# Mutations in a minibinder against a bacterial MaoC-like domain-containing protein

The target was a bacterial MaoC-like domain-containing protein.

Target sequence: MTAAVNNARFATIAVGDSLPEREFDCDNVQLMLYNAALWNGHRIHFDEPYTKNVEGYPGLVLAGPMLGDWLHQCAEEWLADDGRIISIDYSNRVAAYVGDILTSGGTVTAVHPDKQELEIDIFIKNKEGAVVAPGTMVVRFGESW

Starting binder sequence: MSSRERRLFEMRLRRIIGRYLAFLRVLRDNGGIAPADDDIYHVRFEDVTDEVVAAFKRSPQYEIARYAILVLGF

The two are predicted to dock like this:
Amino acid sequence: MTAAVNNARFATIAVGDSLPEREFDCDNVQLMLYNAALWNGHRIHFDEPYTKNVEGYPGLVLAGPMLGDWLHQCAEEWLADDGRIISIDYSNRVAAYVGDILTSGGTVTAVHPDKQELEIDIFIKNKEGAVVAPGTMVVRFGESW
Amino acid sequence: MSSRERRLFEMRLRRIIGRYLAFLRVLRDNGGIAPADDDIYHVRFEDVTDEVVAAFKRSPQYEIARYAILVLGF
């Protein structure tokens, strides 16, 4: 797709538009290996007896970088070939665990025609509706990346 | 592998590297100690240069990252 097609889609986007929600979960193998790729060896992500008996969590804890990957995937799916993510700022507010089913989503908060960019509030929520990972994202529409 | 498949893989690899750089910054800012509960991860894809990608591809982490992308759905 060319810049002309990307510009046409960009022109249809408004503040308040929602990204499609996605559900995520993982098992202990996905959690361990994702963290290994980032050199994140924190024991609560792979050592269940320690996590339960020493740290007092109900199970293995999801890592902040992996939550960030899910935030990215939510926007990436929505963007398809029309744009790319420039930056993400996010934090890990509420603990979540292996076996939890989490929901990601987002809302367009600003449209910048000069740069063909959007600002997006993005989130991951648990089944109780608590925000596990809040964030903001800048995306740019344009040429193939 | 098709050119589209290669582009998608490279995008996903850069996604992981961006997370890695943000994680390392959080660790450094905490003196090498685990991240605090309210630390903000600042992921900046301008920092994922070709040189950084080449260095990451030489690291032992790369084969794990490849597996995460190709098999584990990241």
């Amino acid at each position: 797709m060319t810049a002309a097609v990307n510009n046409a889609r960009f022109a249809t986007i408004a503040v308040g538009d929602s990204l499609p929600e996605r559900e995520f979960d993982c098992d202990n193998v996905q959690l361990m290996l994702y963290n290994a790729a980032l050199w994140n060896g924190h024991r609560i992500h792979f050592d269940e007896p320690y996590t339960k008996n020493v740290e007092g969590y109900p199970g293995l804890v999801l890592a902040g970088p992996m939550l960030g990957d899910w935030l990215h995937q939510c926007a990436e799916e929505w963007l398809a070939d029309d744009g790319r993510i420039i930056s993400i700022d996010y934090s890990n507010r509420v603990a979540a665990y292996v076996g939890d089913i989490l929901t990601s989503g987002g809302t367009v908060t600003a449209v910048h025609p000069d740069k063909q960019e959007l600002e997006i509030d993005i989130f991951i929520k648990n089944k109780e509706g608590a925000v596990v990972a809040p964030g903001t994202m800048v995306v740019r529409f344009g040429e193939s990346w | 592998m098709s050119s589209r498949e290669r582009r998608l893989f490279e995008m996903r690899l850069r996604r992981i590297i961006g997370r890695y750089l943000a994680f390392l910054r959080v660790l450094r800012d905490n003196g090498g100690i685990a991240p605090a509960d309210d630390d903000i991860y600042h992921v900046r894809f301008e920092d994922v240069t070709d040189e950084v990608v080449a260095a990451f591809k030489r690291s032992p982490q790369y084969e794990i990252a490849r597996y995460a992308i190709l098999v584990l759905g990241f």

Every structure and binding effect described here was predicted by computation, and none was measured.

Step 1. The predicted outcome of D39N for engagement of the target was an improvement. Asp39, in the binder's first strand, had only grazed target Tyr90, Ser91 and Asn92, whereas Asn39 paired backbone to backbone with Asn92. Binder Ala36 and Asp38 also gained backbone hydrogen bonds to that residue. Because the new bonds came from the binder's main chain, the neutral amide probably helped indirectly, by letting the strand settle against the target. The mutation was kept.

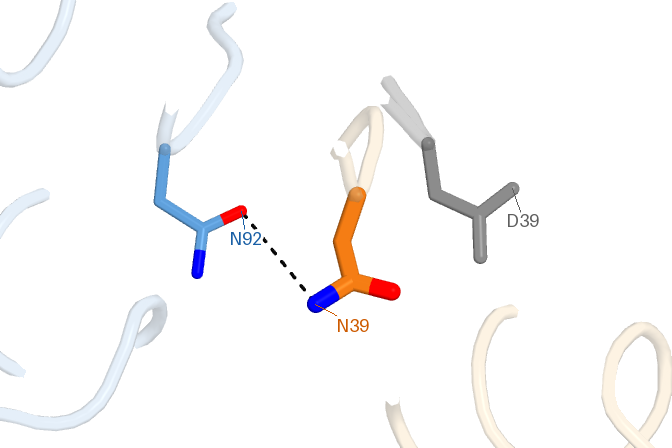
D39N beside target Asn92, with the old side chain in gray, the new one in orange and the target in blue. The close-ups each come from a single predicted structure, whose polar contacts are dashed; a bond that most other predictions lack is treated as absent in the text.

Step 2. Per the model, D38G/A68L probably enhanced recognition of the target. Binder Gly38 preserved the backbone bonds to target Asn92. In the binder's third helix, Ala68 had made no lasting contact, while Leu68 reached target Leu33 and Tyr34. Covering this hydrophobic patch plausibly outweighed some packing lost elsewhere, although the mutations were not tested separately. Both were carried forward.

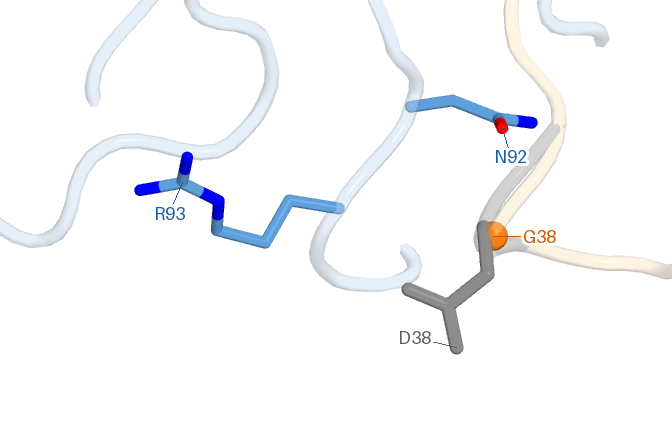
D38G beside target Asn92 and Arg93.

Step 3. The R19K/Y41L variant showed greatly reduced predicted binding. Binder Lys19 gave up arginine's hydrogen bond to the backbone of target Gly68 but formed a salt bridge with target Asp69. Binder Leu41 kept the backbone pairing with target Tyr90 and the contact with Pro65, but lacked the ring's packing against Gly64 and Tyr90. The missing ring may have mattered, though neither mutation could be singled out. Both were discarded.

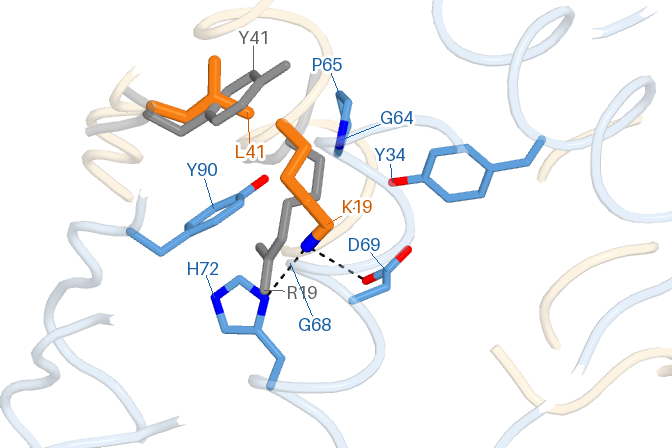
R19K/Y41L with target Gly64, Pro65, Gly68, Asp69, His72 and Tyr90.

Step 4. As a result of R19K/F23I/D37Q, predicted affinity decreased sharply. Binder Lys19 again bridged to target Asp69, this time losing touch with Gly68 and His72. Binder Ile23 lacked phenylalanine's contact with target Pro65, and binder Gln37 no longer rested on target Asn92. The binder also shifted on the target, so the loss could not be traced to a single position. The variant was dropped.

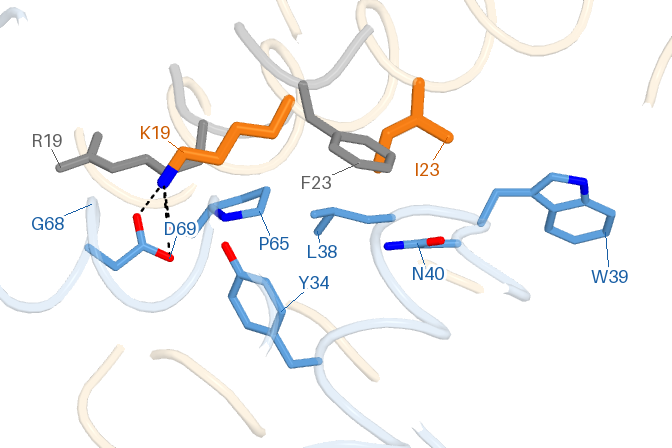
R19K/F23I with target Leu38, Asn40, Pro65, Gly68 and Asp69.

Step 5. Relative to the best design so far, R19L seemed to favor complex formation in the model. Arg19, in the binder's first helix, had hydrogen-bonded to target Gly68 and His72. Leu19 made neither bond, but lay against both residues and also against target Pro65, Asp69 and Tyr90. This site apparently suited a compact nonpolar side chain better than a long, charged one, which is costly to remove from water. Leu19 was retained.

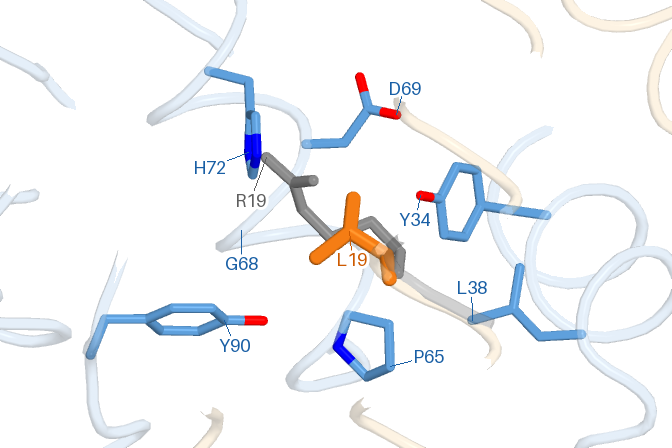
R19L with target Pro65, Gly68, Asp69, His72 and Tyr90.

Step 6. In simulations of the complex, the D37L variant bound about as favorably as the best design so far. This binder loop residue traded contact with target Asn92 for Ala95 while staying on Val94. Packing lost at binder Leu19, Phe23 and Ala36 may have offset any local gain. The mutation was not adopted.

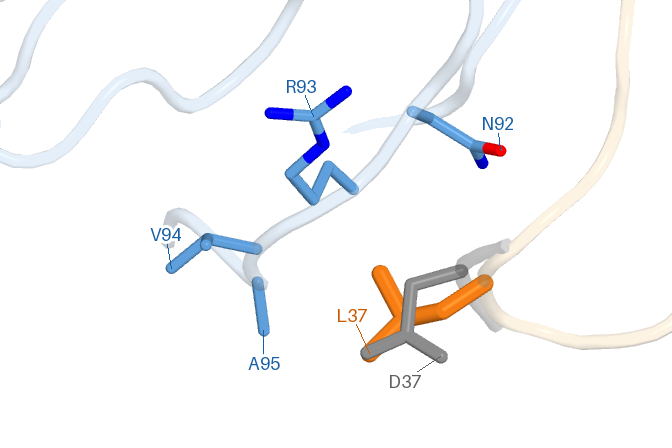
D37L with target Asn92, Arg93, Val94 and Ala95.

Step 7. The computed outcome of Y41V for engagement of the target was a loss. Binder Val41 still paired with and touched target Tyr90, but fell short of Gly64 and Pro65. Binder Leu19 also lost contact with target Pro65. Valine generally suits strands, so the loss suggested that this position needed the reach and flat surface of a ring. Tyr41 stayed.

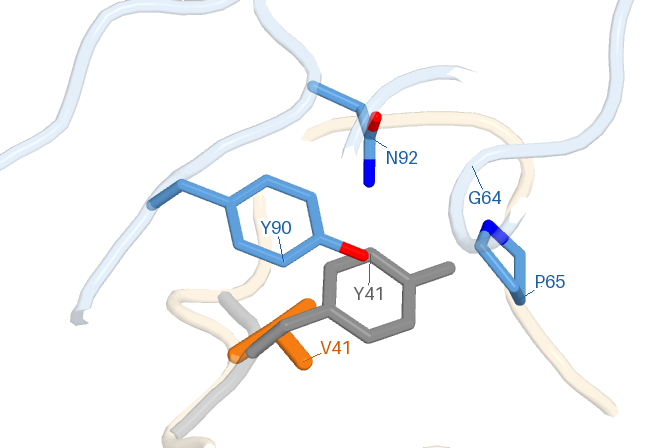
Y41V with target Gly64, Pro65, Tyr90 and Asn92.

Step 8. Per the model, A34D/D37V/F45D probably left recognition of the target intact. Binder Asp34 gained a backbone hydrogen bond to target His42, and binder Val37 lay along target Arg93, Val94 and Ala95. Binder Asp45 exchanged phenylalanine's contacts with target His72 and Ile85 for a salt bridge to Arg84, keeping its backbone bond to Ile86. Gains and losses may have cancelled, and none of the mutations was kept.

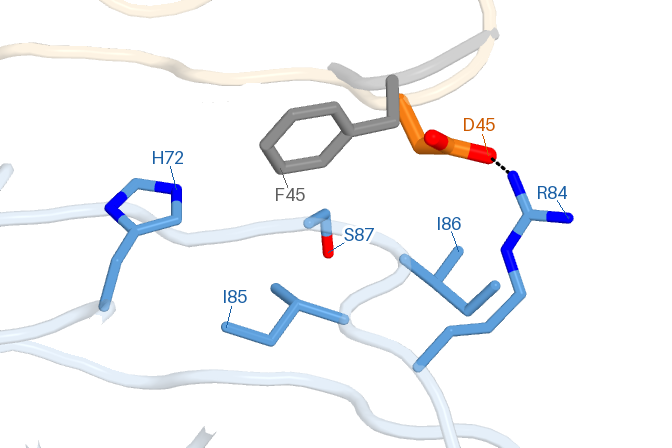
F45D with target His72, Arg84, Ile85 and Ile86.

Step 9. The D37T/F45A/L72V variant showed improved predicted binding. Binder Thr37 contacted target Arg93, Val94 and Ala95, where aspartate had met Asn92 and Val94. Binder Ala45 lost target His72 and Ile85 but held the backbone bond to Ile86, suggesting that a ring was dispensable here. Binder Val72 settled against target Gln30, which leucine had only brushed, and binder Phe74 gained contact with target Asp69. No one mutation could be credited, and all three were carried forward.

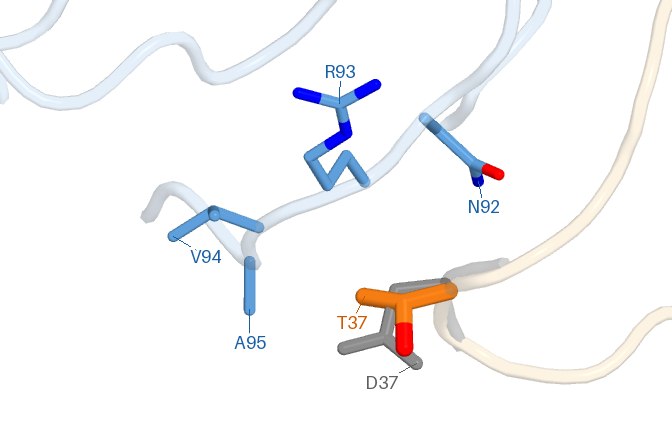
D37T with target Asn92, Arg93, Val94 and Ala95.

Step 10. After D29E/H42R, predicted affinity held. Binder position 29 made no persistent contact as either acid. Binder His42 had hydrogen-bonded to target Asp89, whereas Arg42 simply lay against it, without the salt bridge that their opposite charges might suggest. The pair was set aside.

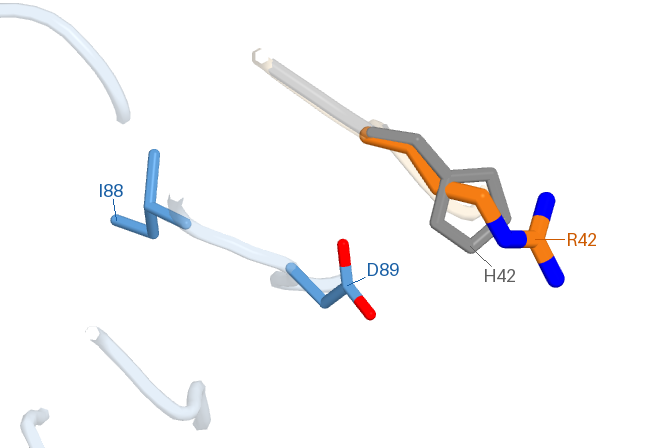
H42R beside target Ile88 and Asp89.

Step 11. Relative to the best design so far, I33V seemed to leave modelled complex formation unaffected. Both side chains at this binder loop position only skimmed target His42, so the missing methyl group probably had little role at the interface. Ile33 was left in place.

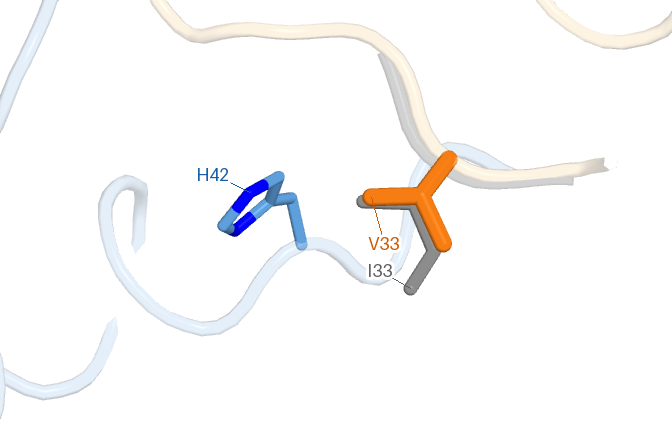
I33V beside target His42.

Step 12. In simulations, the Y20E/A55R/V72L variant bound about as favorably as the best design so far. Binder Glu20 touched target Leu38 as tyrosine had, implying that this contact did not require a ring. Binder position 55 still had no stable partner on the target, and restoring binder Leu72 loosened the contact with target Gln30. Binder Gln61 gained a hydrogen bond to target Trp39, while binder Phe74 lost target Asp69. The mutations were not retained.

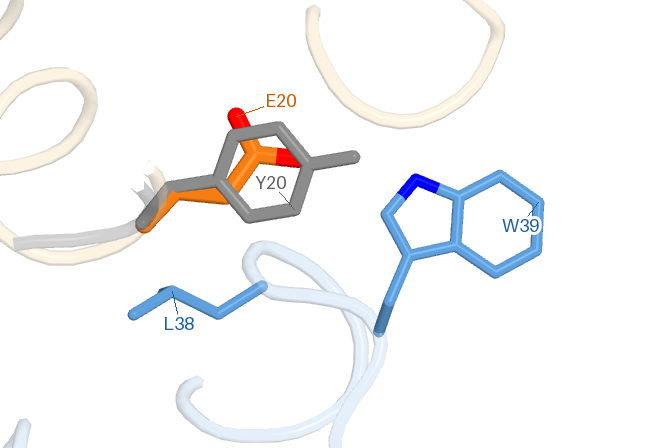
Y20E beside target Leu38 and Trp39.

Step 13. The predicted outcome of T37V for engagement of the target was essentially no change. Binder Val37 met target Arg93, Val94 and Ala95 just as threonine had. The two side chains have nearly the same branched shape, so the hydroxyl appeared to add little. Thr37 remained.

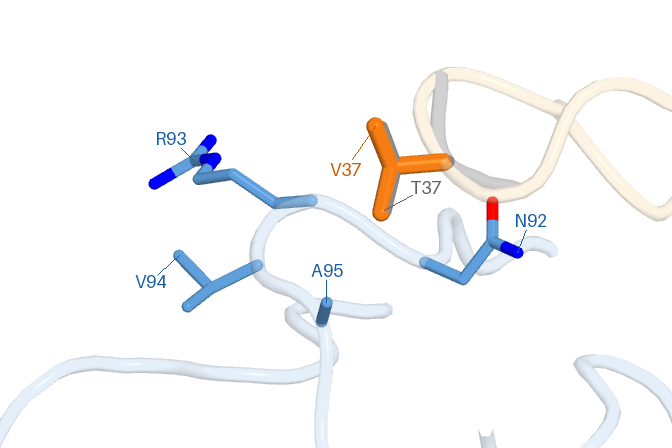
T37V with target Asn92, Arg93, Val94 and Ala95.

Step 14. Per the model, I16V/V43A probably preserved recognition of the target. Binder position 16 made only glancing contacts before and after. Binder Ala43 lost valine's packing against target His72 and Ile88 but kept the backbone pairing with Ile88. New contacts from binder Asn39, His42 and Arg44 along the same strand may have compensated. Neither mutation was adopted.

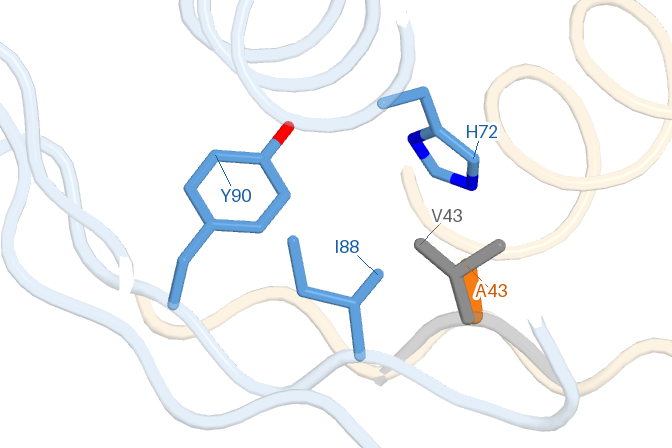
V43A with target His72, Ile88 and Tyr90.

Step 15. The A34D/N39G variant showed much weaker predicted binding. Binder Asp34 rested against target His42, which alanine had hardly reached. Binder Gly39 lost the backbone bonds to target Asn92, and binder Ala36 lost its bond there too. Since A34D had been tolerated alongside other mutations in step 8, N39G was the likelier cause, perhaps because flexible glycine next to binder Gly38 loosened the strand. The variant was rejected.

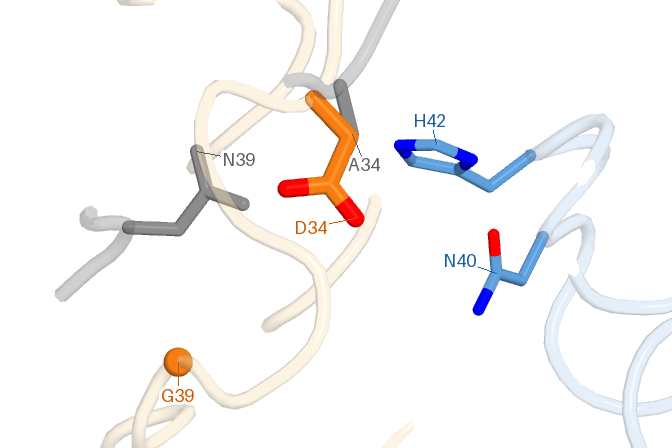
A34D/N39G with target Asn40 and His42, the earlier binder superimposed on the new pose.

Step 16. With Y41F, computed affinity held. Binder Phe41 reproduced tyrosine's packing against target Gly64, Pro65 and Tyr90, as well as the backbone pairing with Tyr90. Together with step 7, this pointed to the ring as the useful part of the side chain, with the hydroxyl optional. The mutation was not carried forward.

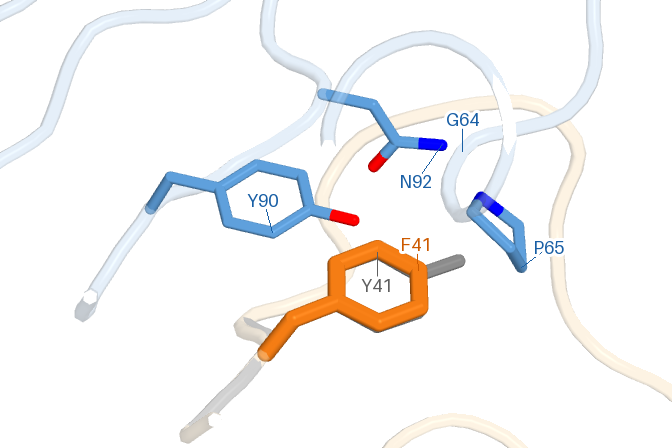
Y41F with target Gly64, Pro65, Tyr90 and Asn92.

The best design overall came from step 9 and carried R19L/D37T/D38G/D39N/F45A/A68L/L72V. Its predicted binding was far better than that of the starting design, and its interface was modelled with confidence.

Final binder sequence: MSSRERRLFEMRLRRIIGLYLAFLRVLRDNGGIAPATGNIYHVRAEDVTDEVVAAFKRSPQYEIARYLILVVGF

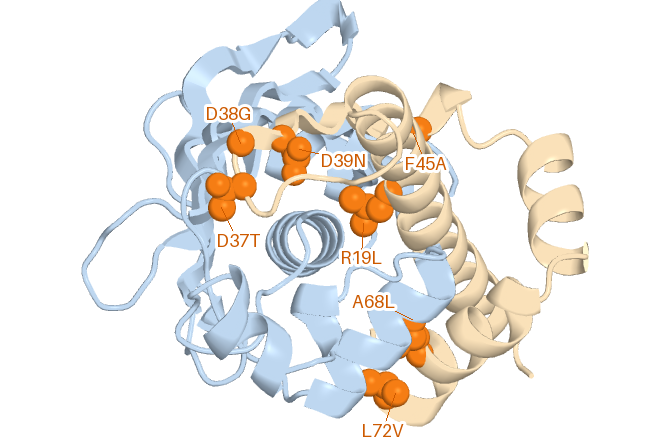
The final complex, with the target in pale blue, the binder in pale orange and side chains that differ from the start as orange spheres.

Overall, the predictions favored a binder strand paired through its backbone with target Ile86, Ile88, Tyr90 and Asn92. Along it, they preferred asparagine at binder position 39 and an aromatic ring, tyrosine or phenylalanine, at position 41 to cover target Gly64 and Pro65. In combined mutations, binder positions 43 and 45 accepted alanine and position 38 accepted glycine, each with its backbone pairing intact. Threonine and valine served equally at position 37.

On the binder's helices, the predictions favored leucine at position 19, against target Pro65, Gly68, His72 and Tyr90. They probably also favored leucine at position 68, over target Leu33 and Tyr34, although it was never tested alone. The final interface further included salt bridges from binder Arg15 to target Asp69 and Glu76 and from binder Arg44 to target Asp89, along with hydrophobic packing by binder Ile64, Tyr67 and Phe74, none of which was varied. The changes to avoid, by these predictions, were a smaller aliphatic residue at binder position 41 and, less certainly because they came in combinations, glycine at 39, lysine at 19 and isoleucine in place of Phe23.